# Nanobody edits at a helix-and-loop site on a RelE/ParE family toxin

A phenylalanine carried on a loop, directly after a proline and a glycine, distinguished this site on the target, a RelE/ParE family toxin from a type II toxin-antitoxin system. The binder was a nanobody (VHH). All structures and binding outcomes described here were predicted computationally, and none was measured.

Target sequence: MKVSIHAGQRFLERVIATRNYTCFDVNTAIAYLEKVLEDVVPTSRTAQFALPGFENYKVVYRDNNVITIIPKGDKHV

Starting nanobody: DVQLVESGGGLVQPGGSLRLSCAASESSLSKYTMAWYRQGPGEQRELVAVINTNGIPYYADSVKGRFTISRDNAKNMVYLLMSNLRPEDTAVYYCNRLSKGPWGQGTQVTVSS

The two are predicted to dock like this:
Amino acid sequence: MKVSIHAGQRFLERVIATRNYTCFDVNTAIAYLEKVLEDVVPTSRTAQFALPGFENYKVVYRDNNVITIIPKGDKHV
Amino acid sequence: DVQLVESGGGLVQPGGSLRLSCAASESSLSKYTMAWYRQGPGEQRELVAVINTNGIPYYADSVKGRFTISRDNAKNMVYLLMSNLRPEDTAVYYCNRLSKGPWGQGTQVTVSS
């Protein structure tokens, strides 16, 4: 699956908890998330599922894309 | 709360290596995403590396290729192997959960010629 720029930014902001990042850092985050998700096979066109190995976070997925990263317990439209 | 103790710091010449250790006394670290942070003189604490519960590491650009974070869940330990150390790596190093609990005292790393 592909990881969006937005999801890379949310990973840095929410999971790593930094707002001081460059486009280079975002590309690194995208590559990292693709590695983390390499064995995940979503069963539907849209899904929310745990971010593997990060106990407090979920992935929002649609149409082969990771749209964003959210904390567990959050509601996403 | 998890009490964390950092160790393994010291004085080292540029290009040298150190291995930092992070131990917990009362709780298993295996269920937590763990991280190393550092704080240089007059600076804000900054993230150095993260290791998720599956052992997949993430590194800040400044240390990528030089530092290696690892975990040993059987020993309840997290490590930071620092190689090719530079003067700008001089800092107090702290481990914590990525979700941040109480900070320990840290371990001083000084890189000086």

Residues were numbered sequentially along each chain, without an antibody numbering scheme. The loop phenylalanine, target F54, met binder T33 (CDR1), N52 (CDR2) and L98 (CDR3). On the helical part of the site, binder I56 and Y58 (CDR2) lay against target Y32, and framework L47 touched target I16. Each mutant was built from and compared with the working design, meaning the best design up to that point.

## 1. T53N/I56V

The CDR2 edits T53N/I56V reduced predicted binding and were dropped. Binder T53 had hydrogen-bonded to the backbone of target G53, while I56 had rested on target Y32 and V36. Valine offers less nonpolar surface than isoleucine, but the mutant could not be placed reliably, and neither edit could be singled out.

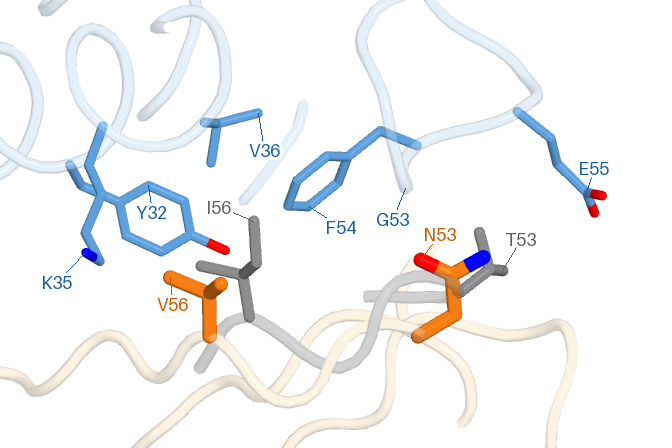
Binder edits I56V and T53N near target Y32, V36 and G53, with old side chains gray, new ones orange and target residues blue. The close-ups each come from a single predicted structure, whose polar contacts are dashed; the text goes by what most predictions agree on, which may be fewer bonds.

## 2. Y32H/T33Q/Y58I

With Y32H/T33Q/Y58I, the nanobody ranked far lower, so the starting design remained. In CDR1, binder Y32 had only grazed target E55, whereas T33 had hydrogen-bonded to target G53 and E55. Binder Y58 had covered target F11, I16 and Y32. No dependable complex emerged, possibly because the loop and helix contacts were disturbed together.

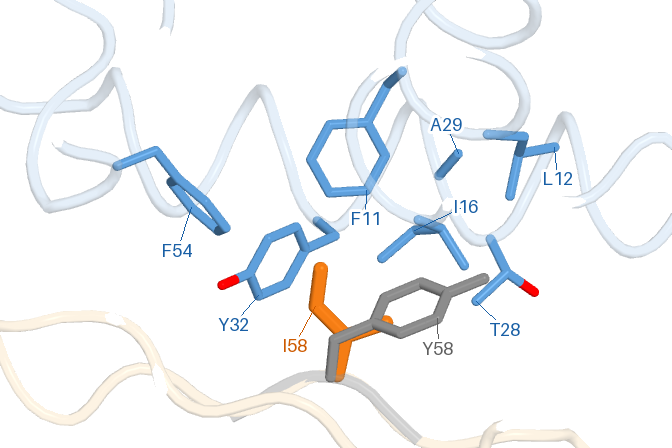
Y58I laid onto the earlier design's pose, among target F11, I16 and Y32.

## 3. L98H

The CDR3 mutant L98H ranked worse and was set aside. Leucine had lain against target V15 and F54; histidine kept V15 but exchanged F54 for target Y57. Losing the nonpolar contact with the phenylalanine ring may have been the cost in this background.

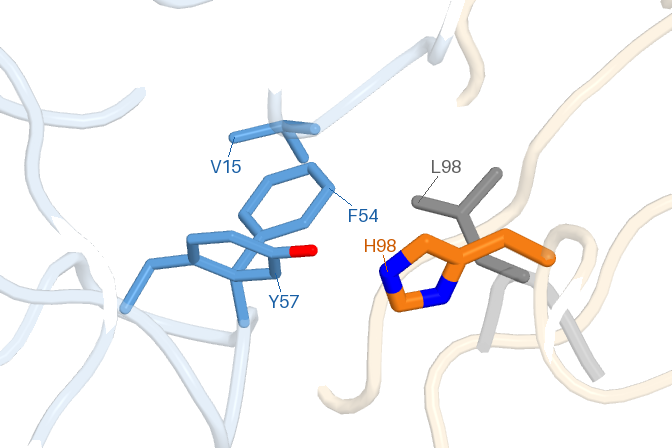
L98H beside target V15, F54 and Y57.

## 4. T33K/S99N

T33K/S99N greatly reduced predicted binding, and neither edit was kept. Binder S99 in CDR3 had scarcely reached target N56, but T33 had sat closely against target G53, F54 and E55. A long, charged lysine may fit poorly where a compact threonine bonded to the loop, although the mutant's placement was uncertain and the edits were not separated.

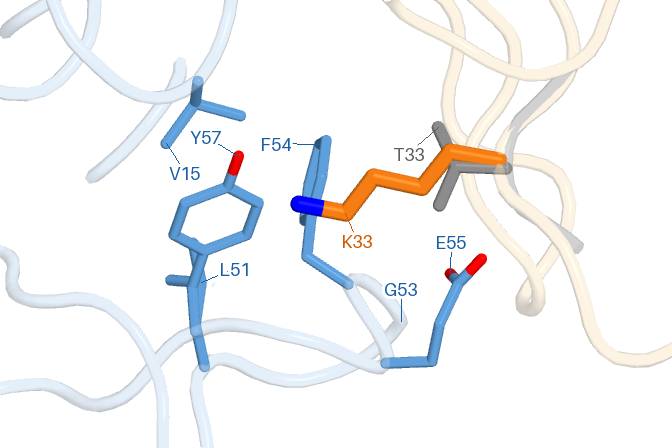
T33K overlaid on the earlier design's pose, with target G53, F54 and E55.

## 5. Y32R/P57V/Y58M

The mutant Y32R/P57V/Y58M ranked far worse and was discarded. Binder Y32 and P57 had made only glancing contact with target E55 and Y32, respectively. Methionine removed the ring that binder Y58 had laid on the target helices, and losing proline could also have loosened CDR2. Without a trustworthy pose, both explanations remained conjecture.

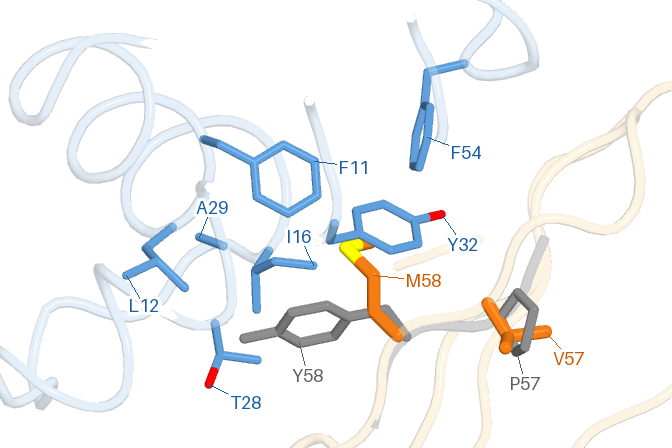
Y58M and P57V superimposed on the earlier design's pose, near target F11, I16 and Y32.

## 6. S99Q

S99Q left predicted binding essentially unchanged and was not adopted. Where serine had brushed target N56, the longer glutamine hydrogen-bonded to the backbone of target R14 and V15 and touched A17. The new bonds may only have repaid the cost of ordering a flexible side chain and removing it from water.

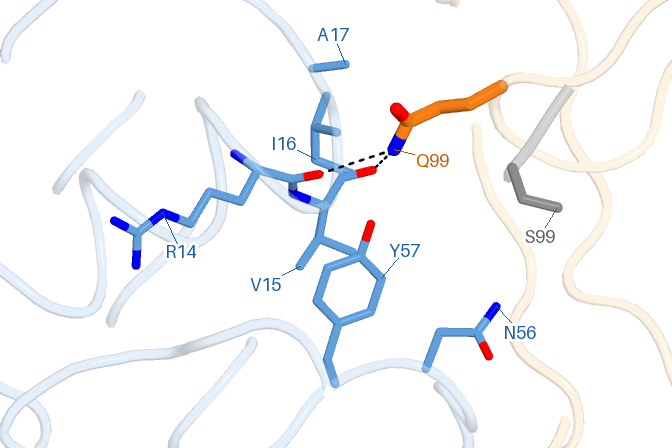
S99Q with target R14, V15, A17 and N56.

## 7. I56L

I56L improved predicted binding, and this mutant became the working design. Leucine preserved the backbone hydrogen bond to target Y32 and the packing against Y32 and V36, while also reaching target K35. Moving the side-chain branch one carbon outward probably gave a better fit along the helix, where even lysine offers a nonpolar stem.

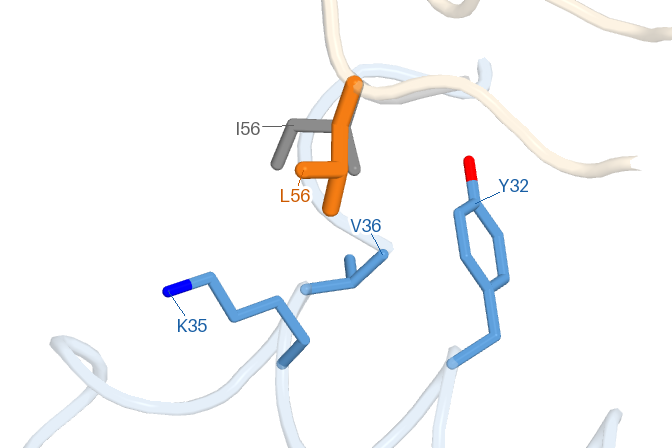
I56L against target Y32, K35 and V36.

## 8. N54R/L56V/Y58F

The CDR2 combination N54R/L56V/Y58F ranked lower and was not retained. Arginine lay against target P52 and G53, which asparagine had hardly touched, and phenylalanine added target L12, T28 and A29 to the tyrosine's contacts. Valine, however, no longer reached target K35. That loss may have contributed, but the otherwise broader contacts did not explain the result.

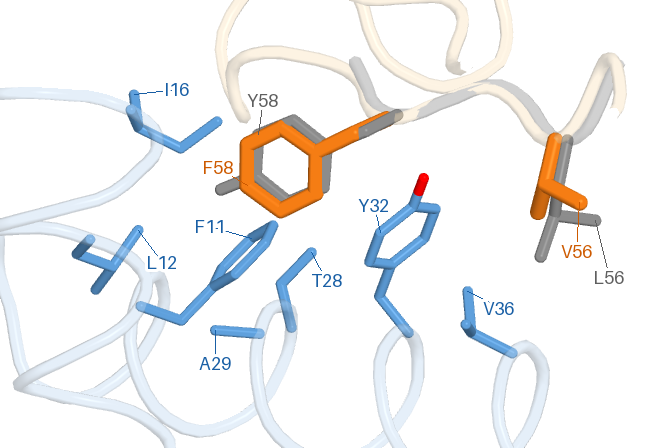
Y58F and L56V among target F11, L12, I16, T28, A29, Y32 and V36.

## 9. Y58W

On its own, Y58W reduced predicted binding, so tyrosine stayed. Tryptophan kept target Y32 and gained L12 and T28, but gave up F11 and I16. In this background, the larger ring apparently settled away from the hydrophobic surface that tyrosine had covered.

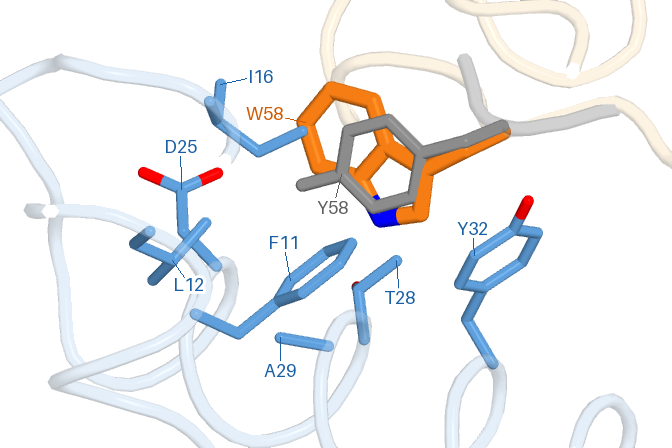
Y58W with target F11, L12, I16, T28 and Y32.

## 10. V50L/S99Q

V50L/S99Q ranked higher, and both edits joined I56L in the working design. In CDR2, valine had only skirted target I16 and F54, whereas the longer leucine packed against F54. Glutamine contacted target N56 and hydrogen-bonded to Y57. Since S99Q had earlier been neutral, filling the space beside F54 was a plausible source of the gain, though V50L was never tested alone.

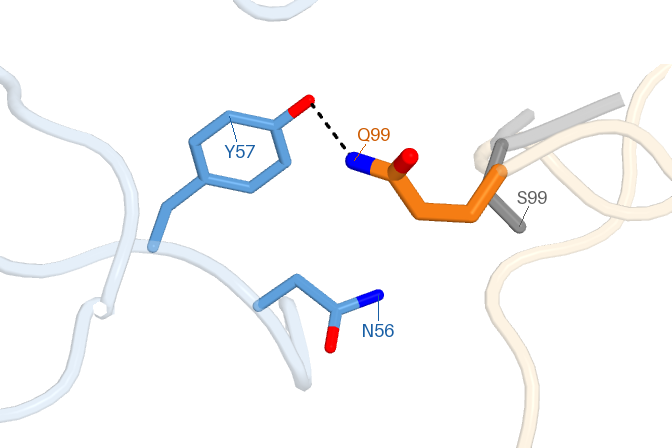
S99Q next to target N56 and Y57.

## 11. N52H/Y58W/L98H

With N52H/Y58W/L98H, predicted binding improved, and all three edits were carried forward. Binder H52 retained the asparagine's contacts with target G53 and F54, added V36 and hydrogen-bonded to the P52 backbone. Binder W58 kept target F11, I16 and Y32 while extending to L12, T28 and A29. Binder H98 held target F54 and gained packing and a backbone hydrogen bond at V15.

Elsewhere, framework K64 formed a salt bridge with target D25 and binder Q99 settled against target Y57, while binder T53 lost its hold on target G53. Y58W and L98H had each ranked lower alone, but here both preserved the hydrophobic contacts they had previously surrendered. Their fit therefore seemed to depend on the surrounding residues, and no single edit could take the credit.

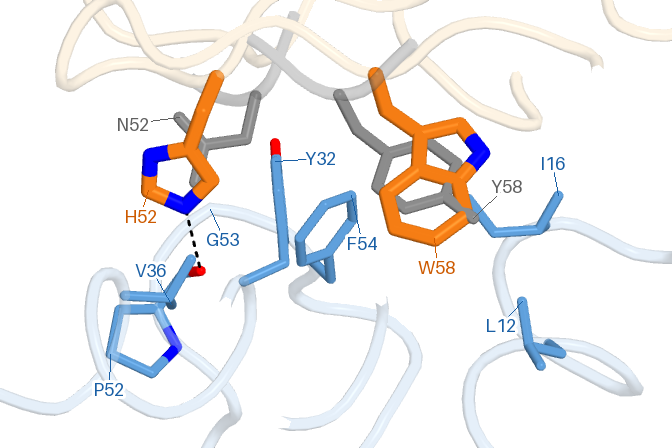
Y58W and N52H with target L12, I16, Y32, V36, P52, G53 and F54.

## 12. L50A/L56I

The pair L50A/L56I ranked far lower and was rejected. Binder L50 had met target F54, and L56 had lain along target Y32 and K35. Alanine might have left a cavity beside the phenylalanine, and isoleucine reversed an earlier favorable edit, but there was no reliable structure from which to judge their shares.

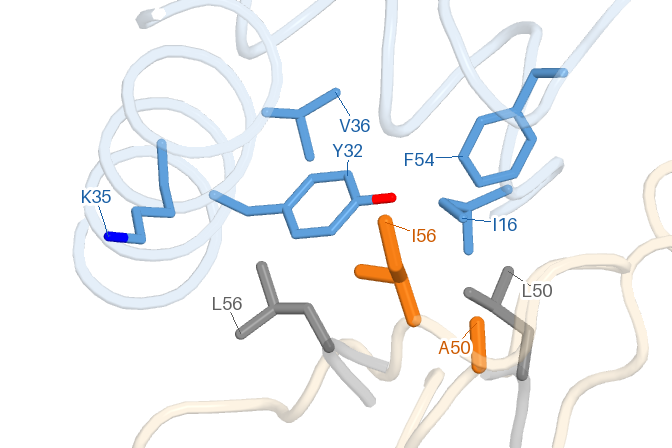
L56I and L50A near target I16, Y32, K35 and F54.

## 13. H52S

H52S sharply reduced predicted binding, and histidine was kept. Serine lost the contacts with target V36, P52, G53 and F54 and merely grazed target Y32. A new contact between binder K100 and target E55 did not compensate. Serine was probably too short to span helix and loop as histidine had.

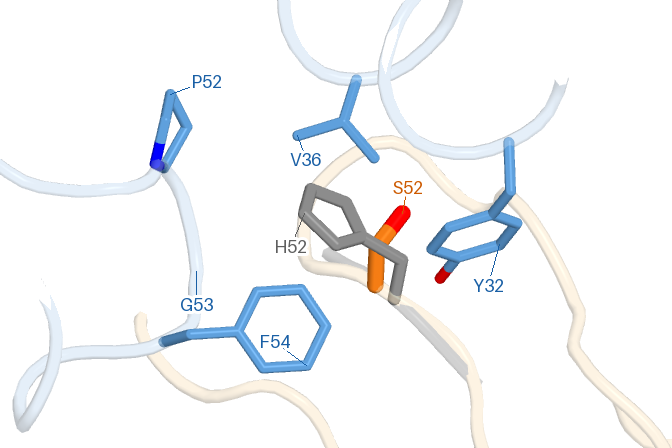
H52S among target Y32, V36, P52, G53 and F54.

## 14. H52W

The H52W mutant ranked far worse, leaving the working design as it was. No convincing pose was obtained. Tryptophan may have been too bulky for the space between target V36 and F54, or unable to reproduce histidine's bond to the target P52 backbone. Together with H52S, this suggested a narrow tolerance for size.

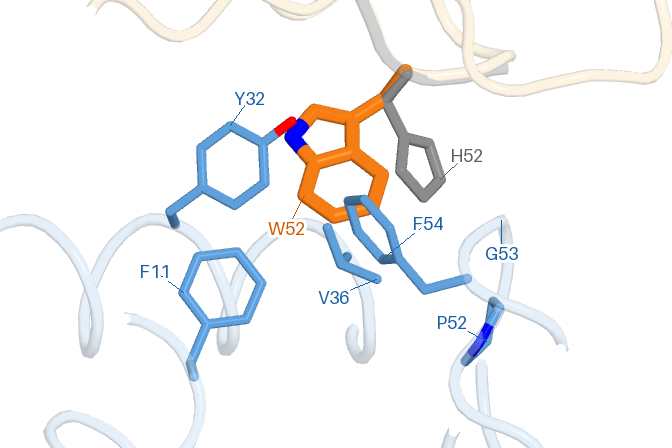
H52W placed onto the earlier design's pose, beside target V36, P52, G53 and F54.

## 15. W58L

After W58L, predicted binding was greatly reduced, and the edit was dropped. Leucine retained target L12, I16 and T28 and touched D25, but lost F11, A29 and Y32. The nanobody also shifted: its L50 moved from target F54 to Y32, its L56 left target K35, and its K64 salt bridge broke. The broad tryptophan ring seemed to have helped position the rest of the interface.

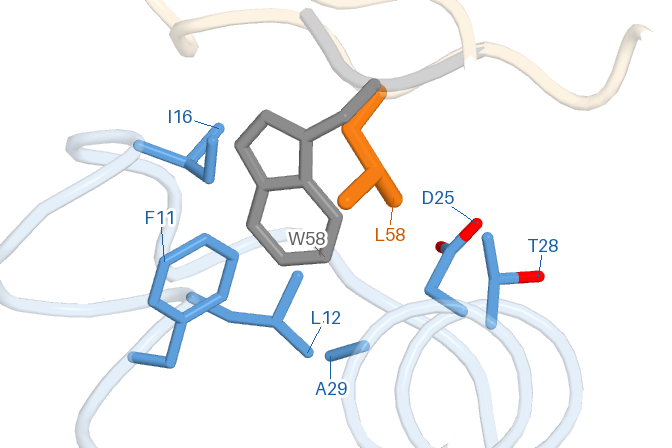
W58L with the old binder laid onto the new pose, near target F11, L12, I16, D25 and T28.

## 16. N54Q/L56I/H98M

N54Q/L56I/H98M ranked lower and was not taken forward. Contacts at binder positions 54 and 56 were unaltered. Methionine stayed on target F54 but lost histidine's packing and hydrogen bond at V15. Binder Q99 also lost its bonds to the target R14 and V15 backbone, and binder K64 its salt bridge. This thinner polar network may explain the decline, although no edit was isolated.

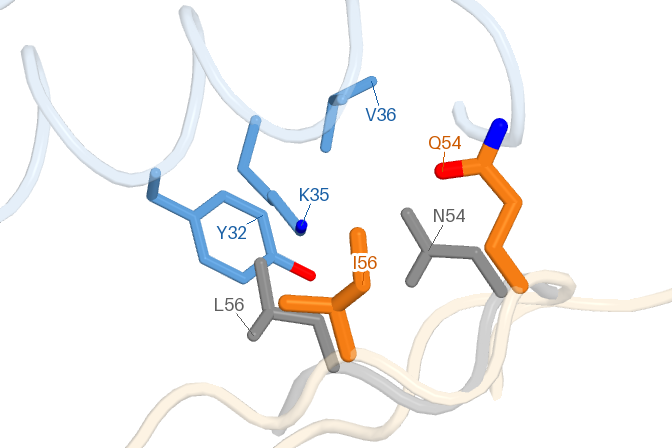
L56I and N54Q alongside target Y32, K35 and V36.

## 17. L50P/N54D/K100R

Combining L50P/N54D/K100R strongly reduced predicted binding, and none of the edits was kept. Binder N54 had been marginal near target K35 and V36, as had binder K100 near target N56, while L50 had engaged target F54. Proline could have removed that packing and distorted the binder backbone, but the complex was too uncertain to confirm this.

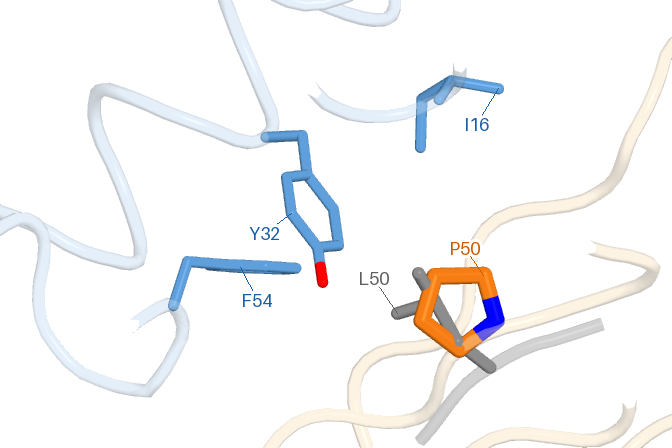
L50P with target I16, Y32 and F54.

## 18. W58I

W58I ranked far below the working design and was discarded. Isoleucine still touched target F11, I16 and Y32, but no longer L12, T28 or A29, and the salt bridge from binder K64 to target D25 disappeared. As with leucine, a branched aliphatic side chain apparently could not replace a wide, flat ring.

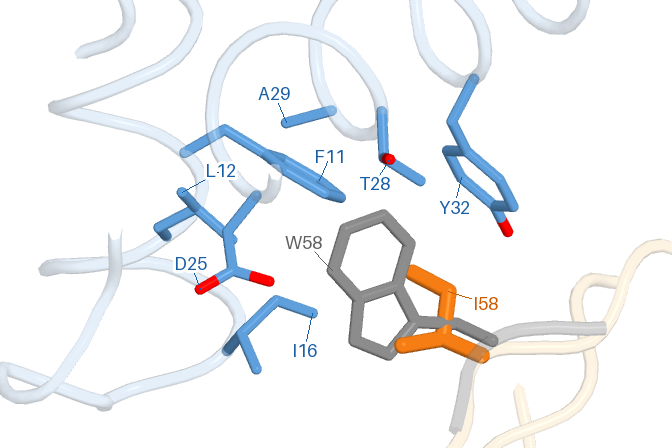
W58I among target F11, L12, I16, D25, T28, A29 and Y32.

## The final design and the target's preferences

The best design was mutant 11, which carried V50L/N52H/I56L/Y58W/L98H/S99Q relative to the start. It ranked far higher than the starting nanobody, and its interface was predicted with confidence.

Final sequence: DVQLVESGGGLVQPGGSLRLSCAASESSLSKYTMAWYRQGPGEQRELVALIHTNGLPWYADSVKGRFTISRDNAKNMVYLLMSNLRPEDTAVYYCNRHQKGPWGQGTQVTVSS

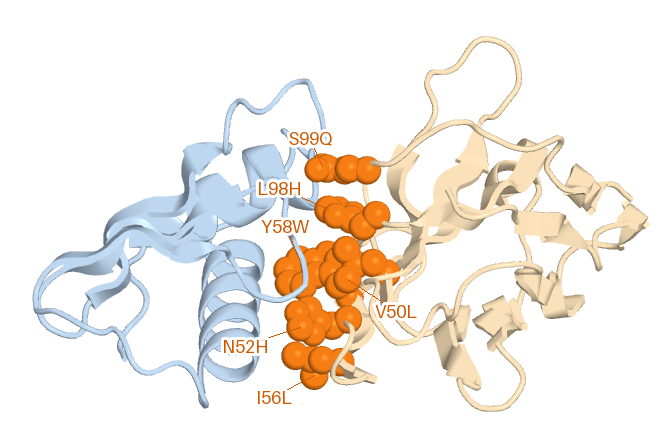
The whole final complex, with the target pale blue, the binder pale orange and side chains that differ from the start shown as orange spheres.

On the target helices, the predictions favored a large aromatic residue at binder position 58, covering target F11, L12, I16, T28, A29 and Y32. Tryptophan served this role in the final background, though it had ranked below tyrosine in an earlier one. Leucine was preferred at binder position 56, along target Y32 and K35.

Around target F54, the favored design combined a nonpolar leucine at binder position 50 with residues able both to pack and to hydrogen-bond to the target backbone: threonine at 33 and histidines at 52 and 98. Binder Q99 and K64 supplied further polar contacts, although neither was shown to help independently.

The predictions most clearly disfavored leucine or isoleucine at binder position 58 and a much smaller or larger residue at 52. Longer side chains at 33, alanine or proline at 50 and valine at 56 also appeared only in lower-ranking mutants, always alongside other edits. Overall, the predictions favored keeping both the hydrophobic helix surface and the loop phenylalanine covered, and judging each edit in the context of its neighbors.